The target is a thiol:disulfide interchange protein from Flavobacteriales, or possibly one domain of it. The site lies along a helix that presents several positively charged side chains beside a small nonpolar patch, with a loop at one edge.

Target sequence: MKNLKIYLICFATINFSLLLSQDKIPSINLKTIDGKTINTKSLSNKNGLTVYSFWATWCVPCINELDDIDKDIEKWKEANVNVIAVSTDDSRTKRRVRPMINGKNWDFAIYLDENQDLKRALNISGIPHTIVVKGNKIIYRRIGYKPGDEKNLYEFILSQKEKYDEKT

Starting design, a 70-residue minibinder: MSLEELFKLFEEMKGLSEEEFLKRFKEIQKEYPGLLRKYGDDIFDKFEENGEDEKFTDRLMYYFLVFYNQ

Structure prediction before any mutation:
Amino acid sequence: MKNLKIYLICFATINFSLLLSQDKIPSINLKTIDGKTINTKSLSNKNGLTVYSFWATWCVPCINELDDIDKDIEKWKEANVNVIAVSTDDSRTKRRVRPMINGKNWDFAIYLDENQDLKRALNISGIPHTIVVKGNKIIYRRIGYKPGDEKNLYEFILSQKEKYDEKT
Amino acid sequence: MSLEELFKLFEEMKGLSEEEFLKRFKEIQKEYPGLLRKYGDDIFDKFEENGEDEKFTDRLMYYFLVFYNQ
């Protein structure tokens, strides 16, 4: 006995839920360098946008992106953009994060996704991976990095702010 | 080269200027390639055990990451 109506209803509700979850930054606990817990909900930027840059200490192109962003970090701050670098280093490599940060002197926030919970919830299969968030809504994604991509990202951000600012 | 010998070698480099330190580090990398692969994170454990100078230890481990992670 096939109950096709029940299967169709269940299939539709499952797909609708999956589509909605892809639009928002999930509520996930991250670690500070000092080992304290911070939740992604507390990282919301009510006055602008947030850039999440997913990296690891072994990821040369990730580090190149962060270096290139840092060169112009004051422009990002002036545009009310918070940059958050999320380390995906696991239990074997997480101790490398602090030496890297201290050597680089990057002027943005760095948190650790030690268990890969945020990476998995965002369906990120690899790094570099960069997203832009307004409130909790994801409005941009990029996989990989090459020099100049950070400038294209900054231009995208300005276009989004001009779009919203002009309606006031 | 043992891990203890490596640590003593880098301890002797504490008094070098940044330029001299980097030059010496690159020489050691050329003579002993693959130290991070050979010792893994035991290198960092050794520096943490003797980490009375946290800034120097972090800088040294940073250079290991930059030059041996490639």

Nothing here is measured at the bench: structures and effects on binding alike come from a model.

The binder meets the site with its third and fourth helices. On the third, Asp41 forms a salt bridge with target Arg96, while Asp45 and Glu48 pair with target Arg95. On the fourth, Glu54 and Asp58 pair with target Arg98, Met61, Tyr62 and Leu65 cover the surface around target Pro99 and Met100, and Asn69 reaches the loop.

Each mutant is built from the current lead, initially the starting design, and compared with it. Residues numbered above 70 belong to the target, and the rest are the binder's unless marked otherwise.

The first mutant changes aspartate 41 to glutamate, glutamate 48 to leucine and aspartate 58 to tryptophan. The original acids pair with target Arg96, Arg95 and Arg98, respectively, and Asp58 also touches Pro99 and hydrogen-bonds to Asn102. The predicted effect is strongly negative. No reliable bound arrangement emerges, but removing two charges and forcing a bulky ring into a polar position are plausible causes.

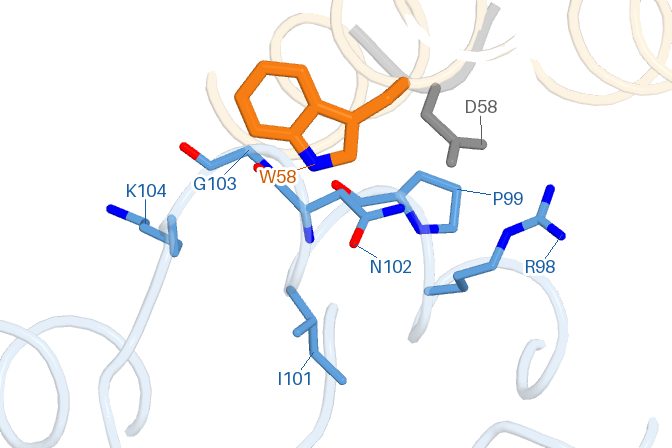
Aspartate 58 to tryptophan, overlaid on the lead's pose, with the old side chain gray, the new one orange and target residues, including Arg98, Pro99 and Asn102, blue. Throughout, dashed lines are the polar contacts of just the one model drawn; the description keeps to bonds found in a majority of the models.

Aspartate 58 to asparagine comes next, together with leucine 65 to methionine. Asp58 pairs with target Arg98, and Leu65 rests against Arg96 and Met100. The result is a predicted loss. Met65 adds contact with Pro99, but Asn58 gives up both the salt bridge and the hydrogen bond to Asn102, suggesting that the extra packing does not repay the lost polar contacts.

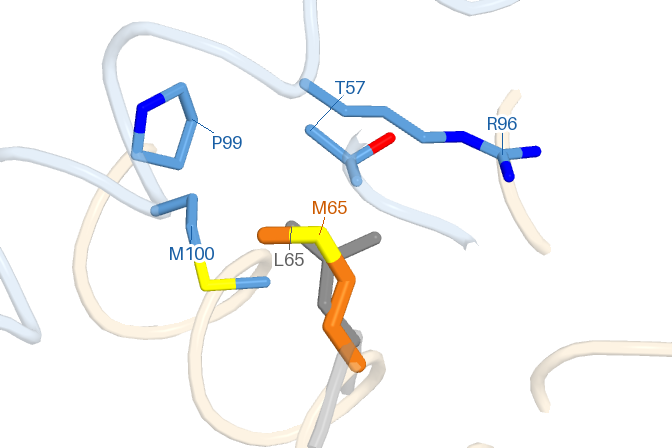
Leucine 65 to methionine, beside target Arg96, Pro99 and Met100.

The third mutant combines aspartate 45 to histidine, glutamate 54 to aspartate and asparagine 69 to glycine. Asp45 and Glu54 pair with target Arg95 and Arg98, while Asn69 hydrogen-bonds to the backbone of target Thr57 and touches target Trp58. These edits are predicted to diminish binding. Asp54 keeps its salt bridge, whereas His45 finds no lasting partner and Gly69 only grazes the loop, so these last two are the likelier causes.

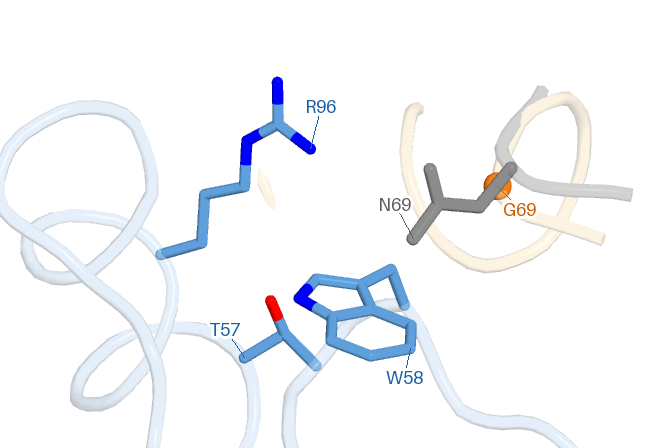
Asparagine 69 to glycine, near target Thr57, Trp58 and Arg96.

Four edits follow together: aspartate 41 to glutamate, glutamate 54 to isoleucine, aspartate 58 to glutamate and leucine 65 to methionine. Asp41 pairs with target Arg96, the other two acids pair with Arg98, and Leu65 touches Arg96 and Met100. Predicted binding is essentially unchanged, and the current lead stays. Both salt bridges to Arg98 disappear, but Glu58 keeps the bond to Asn102, Glu41 pairs with both Arg95 and Arg96, and Met65 reaches Pro99. The gains and losses appear to cancel.

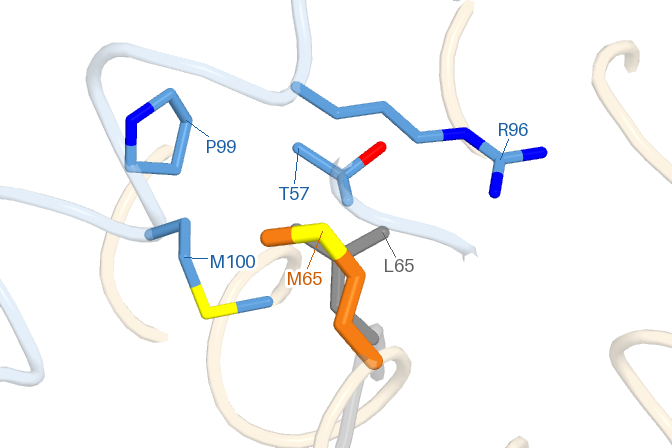
Leucine 65 to methionine, among target Thr57, Arg96, Pro99 and Met100.

The fifth mutant changes phenylalanine 44 to leucine and leucine 65 to tyrosine. Phe44 only brushes target Arg95, while Leu65 lies against Arg96 and Met100. A large predicted loss follows, and the binder's placement becomes uncertain. A rigid tyrosine ring may be too big for the space that leucine fills.

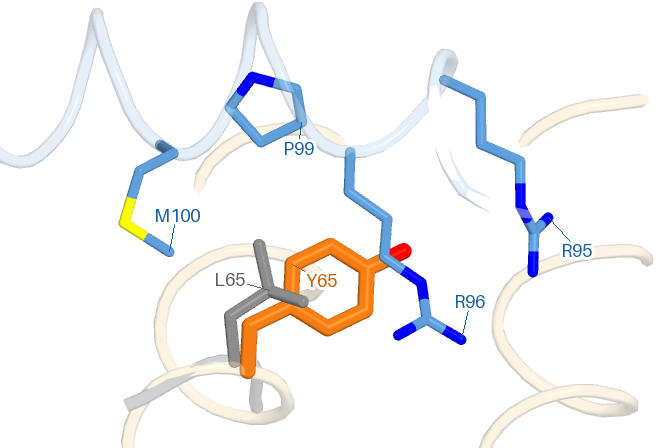
Leucine 65 to tyrosine, with target Arg95, Arg96, Pro99 and Met100.

Next come aspartate 41 to proline, glutamate 54 to arginine, tyrosine 62 to phenylalanine and leucine 65 to glutamate. The original acids pair with target Arg96 and Arg98, Tyr62 covers Met100, Gly103 and Lys104, and Leu65 touches Arg96 and Met100. The combination is predicted to diminish binding sharply, leaving no trustworthy contacts to inspect. Proline may disturb the helix, Arg54 may repel Arg98, and Glu65 may bury a charge against nonpolar surface.

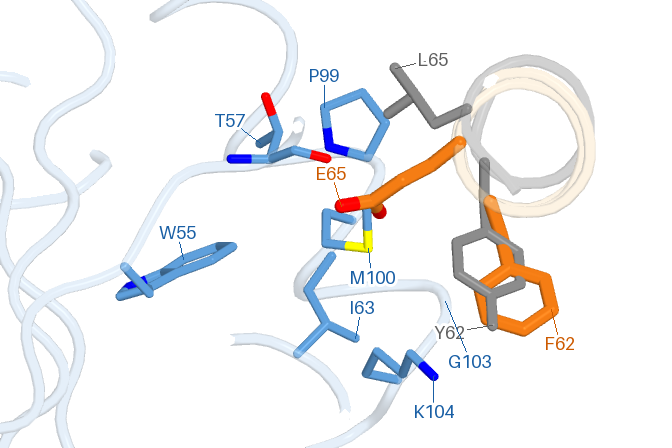
Leucine 65 to glutamate and tyrosine 62 to phenylalanine, overlaid on the lead's pose near target Pro99, Met100, Gly103 and Lys104.

The seventh mutant carries aspartate 41 to asparagine, phenylalanine 44 to leucine and aspartate 58 to asparagine. The aspartates pair with target Arg96 and Arg98, and Phe44 lightly touches Arg95. Here the predicted effect is strongly negative. The model cannot place the binder with confidence, perhaps because neutral amides preserve the acids' shape without their attraction to arginine.

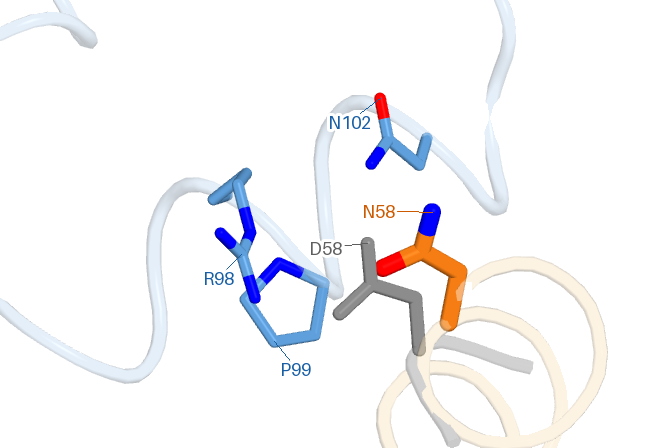
Aspartate 58 to asparagine, overlaid on the lead's pose beside target Arg98, Pro99 and Asn102.

Aspartate 41 to glutamate is then paired with leucine 65 to lysine. Both original residues contact target Arg96, and Leu65 also meets Met100. The outcome is a large predicted loss, with no dependable structure of the complex. Since the fourth mutant tolerates Glu41, suspicion falls on Lys65, which would put a positive charge between a methionine and an arginine.

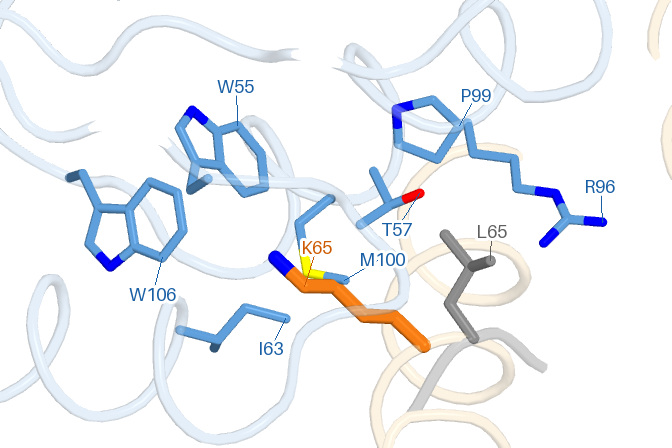
Leucine 65 to lysine, overlaid on the lead's pose near target Arg96, Pro99 and Met100.

The ninth mutant changes glutamate 54 to aspartate, aspartate 58 to asparagine, methionine 61 to isoleucine and leucine 65 to isoleucine. The two acids share target Arg98, Met61 rests on Pro99, and Leu65 meets Arg96 and Met100. The predicted effect is negative. The bound geometry is too uncertain to explain it, although Asn58 is common to this and two earlier losses.

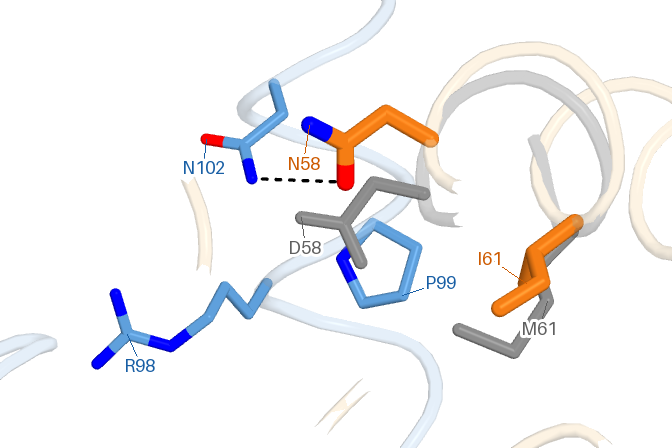
Aspartate 58 to asparagine and methionine 61 to isoleucine, with target Arg98, Pro99 and Asn102.

The tenth mutant combines leucine 3 to lysine, tyrosine 62 to phenylalanine and tyrosine 68 to methionine. Of the original residues, only Tyr62 steadily touches the target, at Met100, Gly103 and Lys104. The edits are predicted to boost binding, and all three pass into the current lead. Phe62 keeps those contacts and adds Pro99, while Lys3 and Met68 stay off the interface. A ring without a hydroxyl may suit this nonpolar patch better, though its contribution is not isolated.

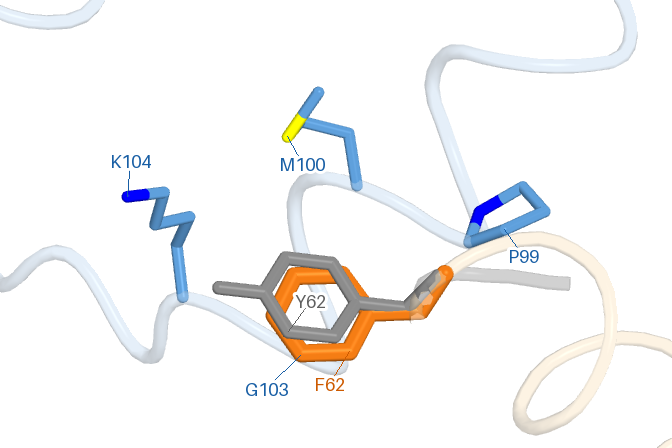
Tyrosine 62 to phenylalanine, against target Pro99, Met100, Gly103 and Lys104.

On this background come glutamate 48 to phenylalanine and leucine 65 to methionine. Glu48 pairs with target Arg95, and Leu65 touches Arg96 and Met100. The pair brings a large predicted loss. Met65 adds contacts with target Thr57 and Pro99, but Phe48 scarcely reaches Arg95, Phe44 loses its packing there, and Asp41's salt bridge and Asn69's hydrogen bond vanish. Losing an acid while lengthening residue 65 may shift the binder away from several partners at once.

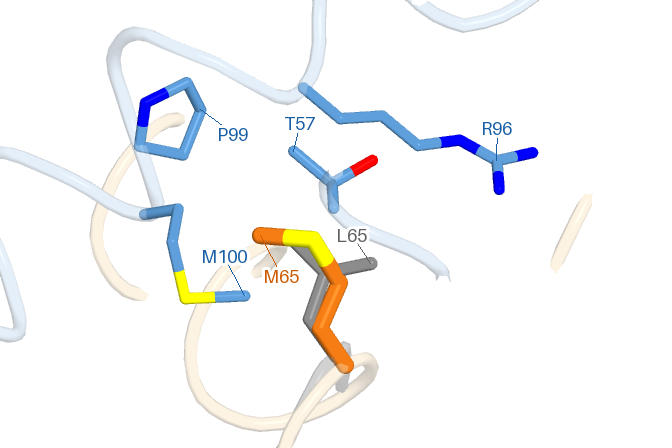
Leucine 65 to methionine, surrounded by target Thr57, Arg96, Pro99 and Met100.

The twelfth mutant changes glutamate 48 to lysine, glutamate 54 to tyrosine, methionine 61 to phenylalanine and asparagine 69 to aspartate. In the current lead, the glutamates pair with target Arg95 and Arg98, Met61 touches Arg96 and Pro99, and Asn69 contacts target Thr57 and target Val60. The predicted effect is severely negative, and the binder has no well-defined position. Removing two acids and adding a lysine probably spoils the charge match with the arginines.

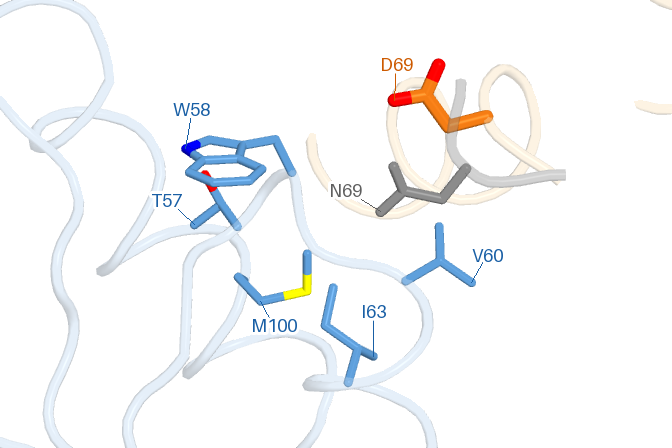
Asparagine 69 to aspartate, overlaid on the lead's pose near target Thr57, Trp58 and Val60.

Aspartate 58 to tryptophan, methionine 61 to aspartate and phenylalanine 62 to tyrosine make up the next mutant. All three original residues touch target Pro99, and Asp58 also pairs with Arg98. The set is predicted to diminish binding greatly, and no credible complex results. Because Tyr62 is compatible with the starting interface, the likelier problems are bulk at 58 and a charge at 61 against the proline ring.

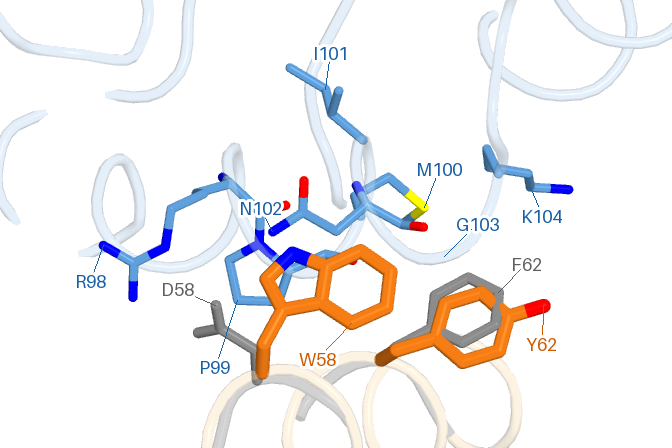
Phenylalanine 62 to tyrosine and aspartate 58 to tryptophan, overlaid on the lead's pose along target Arg98 through Lys104.

The fourteenth mutant changes phenylalanine 44 to glutamine and asparagine 69 to serine. Phe44 lies against target Arg95, while Asn69 bonds to the backbone of target Thr57 and touches target Val60. There is a large predicted loss. Gln44 gains hydrogen bonds to Arg95, but Ser69 lets go of the loop and Met61 loses contact with Arg96. Serine may be too short, and new hydrogen bonds may be worth little where water competes for them.

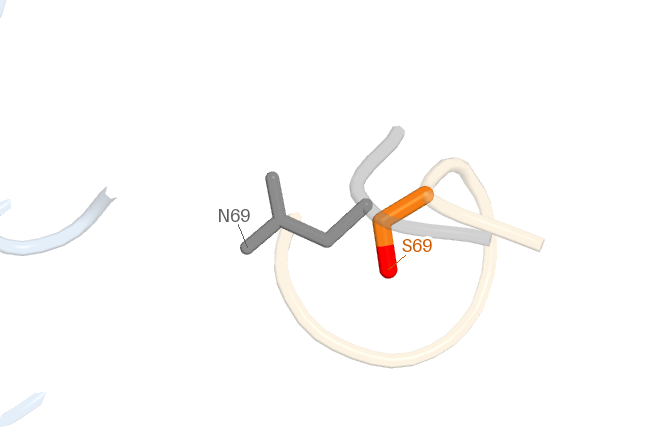
Asparagine 69 to serine, with the lead overlaid on the mutant's pose.

Phenylalanine 44 to tryptophan then joins methionine 61 to tryptophan and asparagine 69 to aspartate. Phe44 touches target Arg95, Met61 touches Arg96 and Pro99, and Asn69 holds the loop. The predicted effect is strongly negative, with the new contacts unresolved. Two tryptophans may crowd the target helix, and aspartate lacks the hydrogen-bond donor of asparagine's side chain.

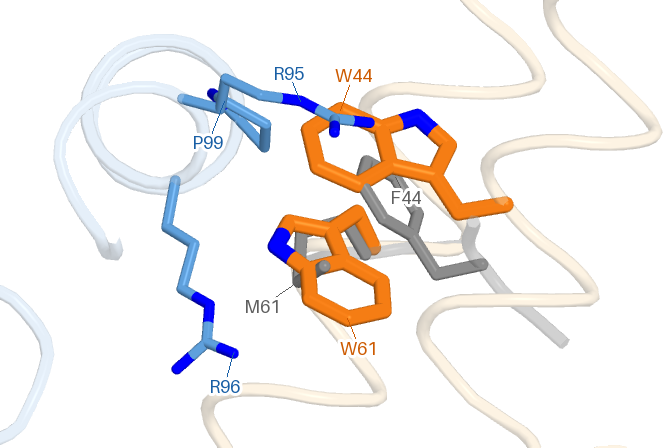
Methionine 61 to tryptophan and phenylalanine 44 to tryptophan, with target Arg95, Arg96 and Pro99.

The sixteenth mutant carries phenylalanine 44 to methionine, glutamate 48 to aspartate, phenylalanine 62 to alanine and asparagine 69 to histidine. Phe44 and Glu48 contact target Arg95, Phe62 spans Pro99, Met100, Gly103 and Lys104, and Asn69 bonds to target Thr57. A large predicted loss results. Asp48 keeps the salt bridge and His69 the hydrogen bond, but Met44 and Ala62 hardly reach the target. The missing aromatic rings are therefore the likeliest explanation.

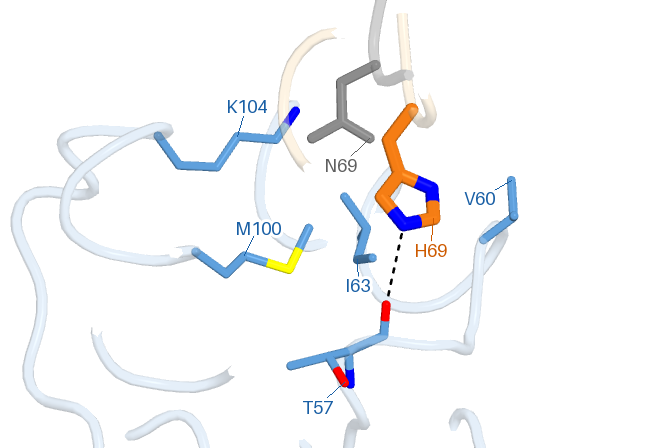
Asparagine 69 to histidine, with the lead overlaid on the mutant's pose near target Thr57, Val60, Ile63 and Met100.

The next edits are phenylalanine 25 to tyrosine, phenylalanine 44 to tyrosine, lysine 46 to leucine and leucine 65 to isoleucine. Phe25 and Lys46 have no lasting target partner, Phe44 touches Arg95, and Leu65 touches Arg96 and Met100. The predicted effect is positive, and this mutant becomes the current lead. Tyr44 and Ile65 keep their predecessors' contacts, Tyr25 and Leu46 make none, and Asp41 replaces Glu48 in pairing with Arg95. The fit may be subtly better, but the contacts do not single out a cause.

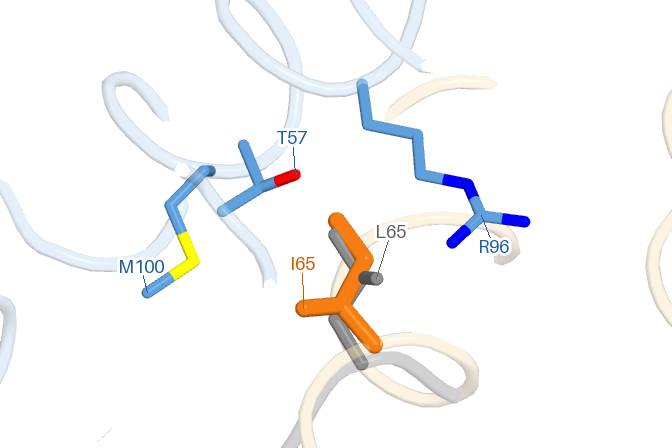
Leucine 65 to isoleucine, beside target Thr57, Arg96 and Met100.

The eighteenth mutant changes aspartate 58 to glutamate, methionine 61 to glutamine and phenylalanine 62 to leucine. The original residues surround target Pro99 and also reach Arg96, Met100, Asn102 and Gly103. Together the edits are predicted to diminish binding sharply, and the model settles on no convincing arrangement. The fourth mutant tolerates Glu58, so greater polarity at 61 and a smaller side chain at 62 are the more probable causes.

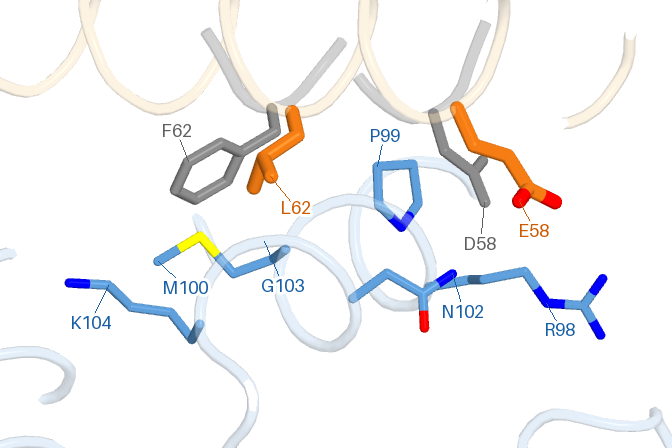
Phenylalanine 62 to leucine and aspartate 58 to glutamate, overlaid on the lead's pose near target Arg98, Pro99, Met100 and Asn102.

The nineteenth mutant changes the binder's threonine 57 to alanine and phenylalanine 64 to isoleucine. The threonine makes no persistent target contact, and Phe64 just grazes Arg96. The result is a predicted gain, and both edits are kept. Neither new residue steadily touches the target, but Tyr44 now hydrogen-bonds to Arg98 and rests on Pro99. Meanwhile, Asp41 trades its salt bridge with Arg95 for packing, and Ile65 leaves Met100. The benefit may be indirect, arising from a small adjustment in how the helices sit.

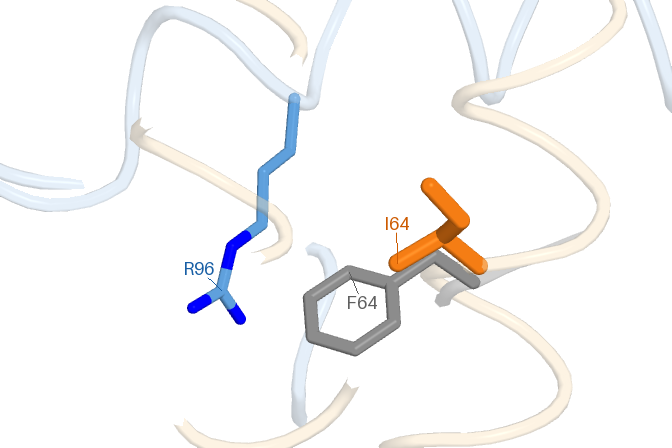
Phenylalanine 64 to isoleucine, near target Arg96.

This mutant is the best design overall, with a confidently modelled interface and a large predicted gain over the start.

Final sequence: MSKEELFKLFEEMKGLSEEEFLKRYKEIQKEYPGLLRKYGDDIYDLFEENGEDEKFADRLMFYIIVFMNQ

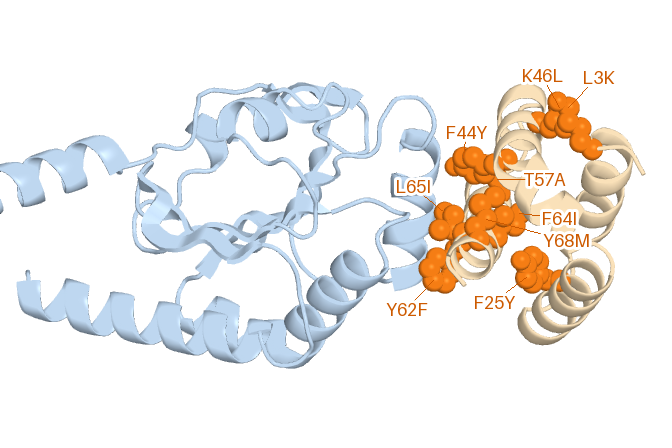
The final complex, with the target pale blue, the binder pale orange and side chains that differ from the start as orange spheres.

Against this target, the predictions favor a nonpolar center bordered by acids. The center lies over target Pro99, Met100 and the neighboring Arg96, and calls for a flexible hydrophobic residue at binder position 61 (methionine), an aromatic ring at 62 (phenylalanine in the best design) and a medium aliphatic side chain at 65 (leucine or isoleucine). Acids at 41, 45, 48, 54 and 58 complement target Arg95, Arg96 and Arg98, with some freedom in how they pair, and Asp58 also hydrogen-bonds to Asn102. A tyrosine at 44 links the two regions by touching Arg95 and Pro99 and bonding to Arg98, while asparagine at 69 holds the backbone of target Thr57.

Because every mutant carries several edits, the preferences at single positions remain inferences. Taken together, the predictions argue against charges or large rings at 61 and 65, a small residue at 62, a neutral or bulky one at 58, a side chain too short to reach the loop at 69, and the removal of several acids at once.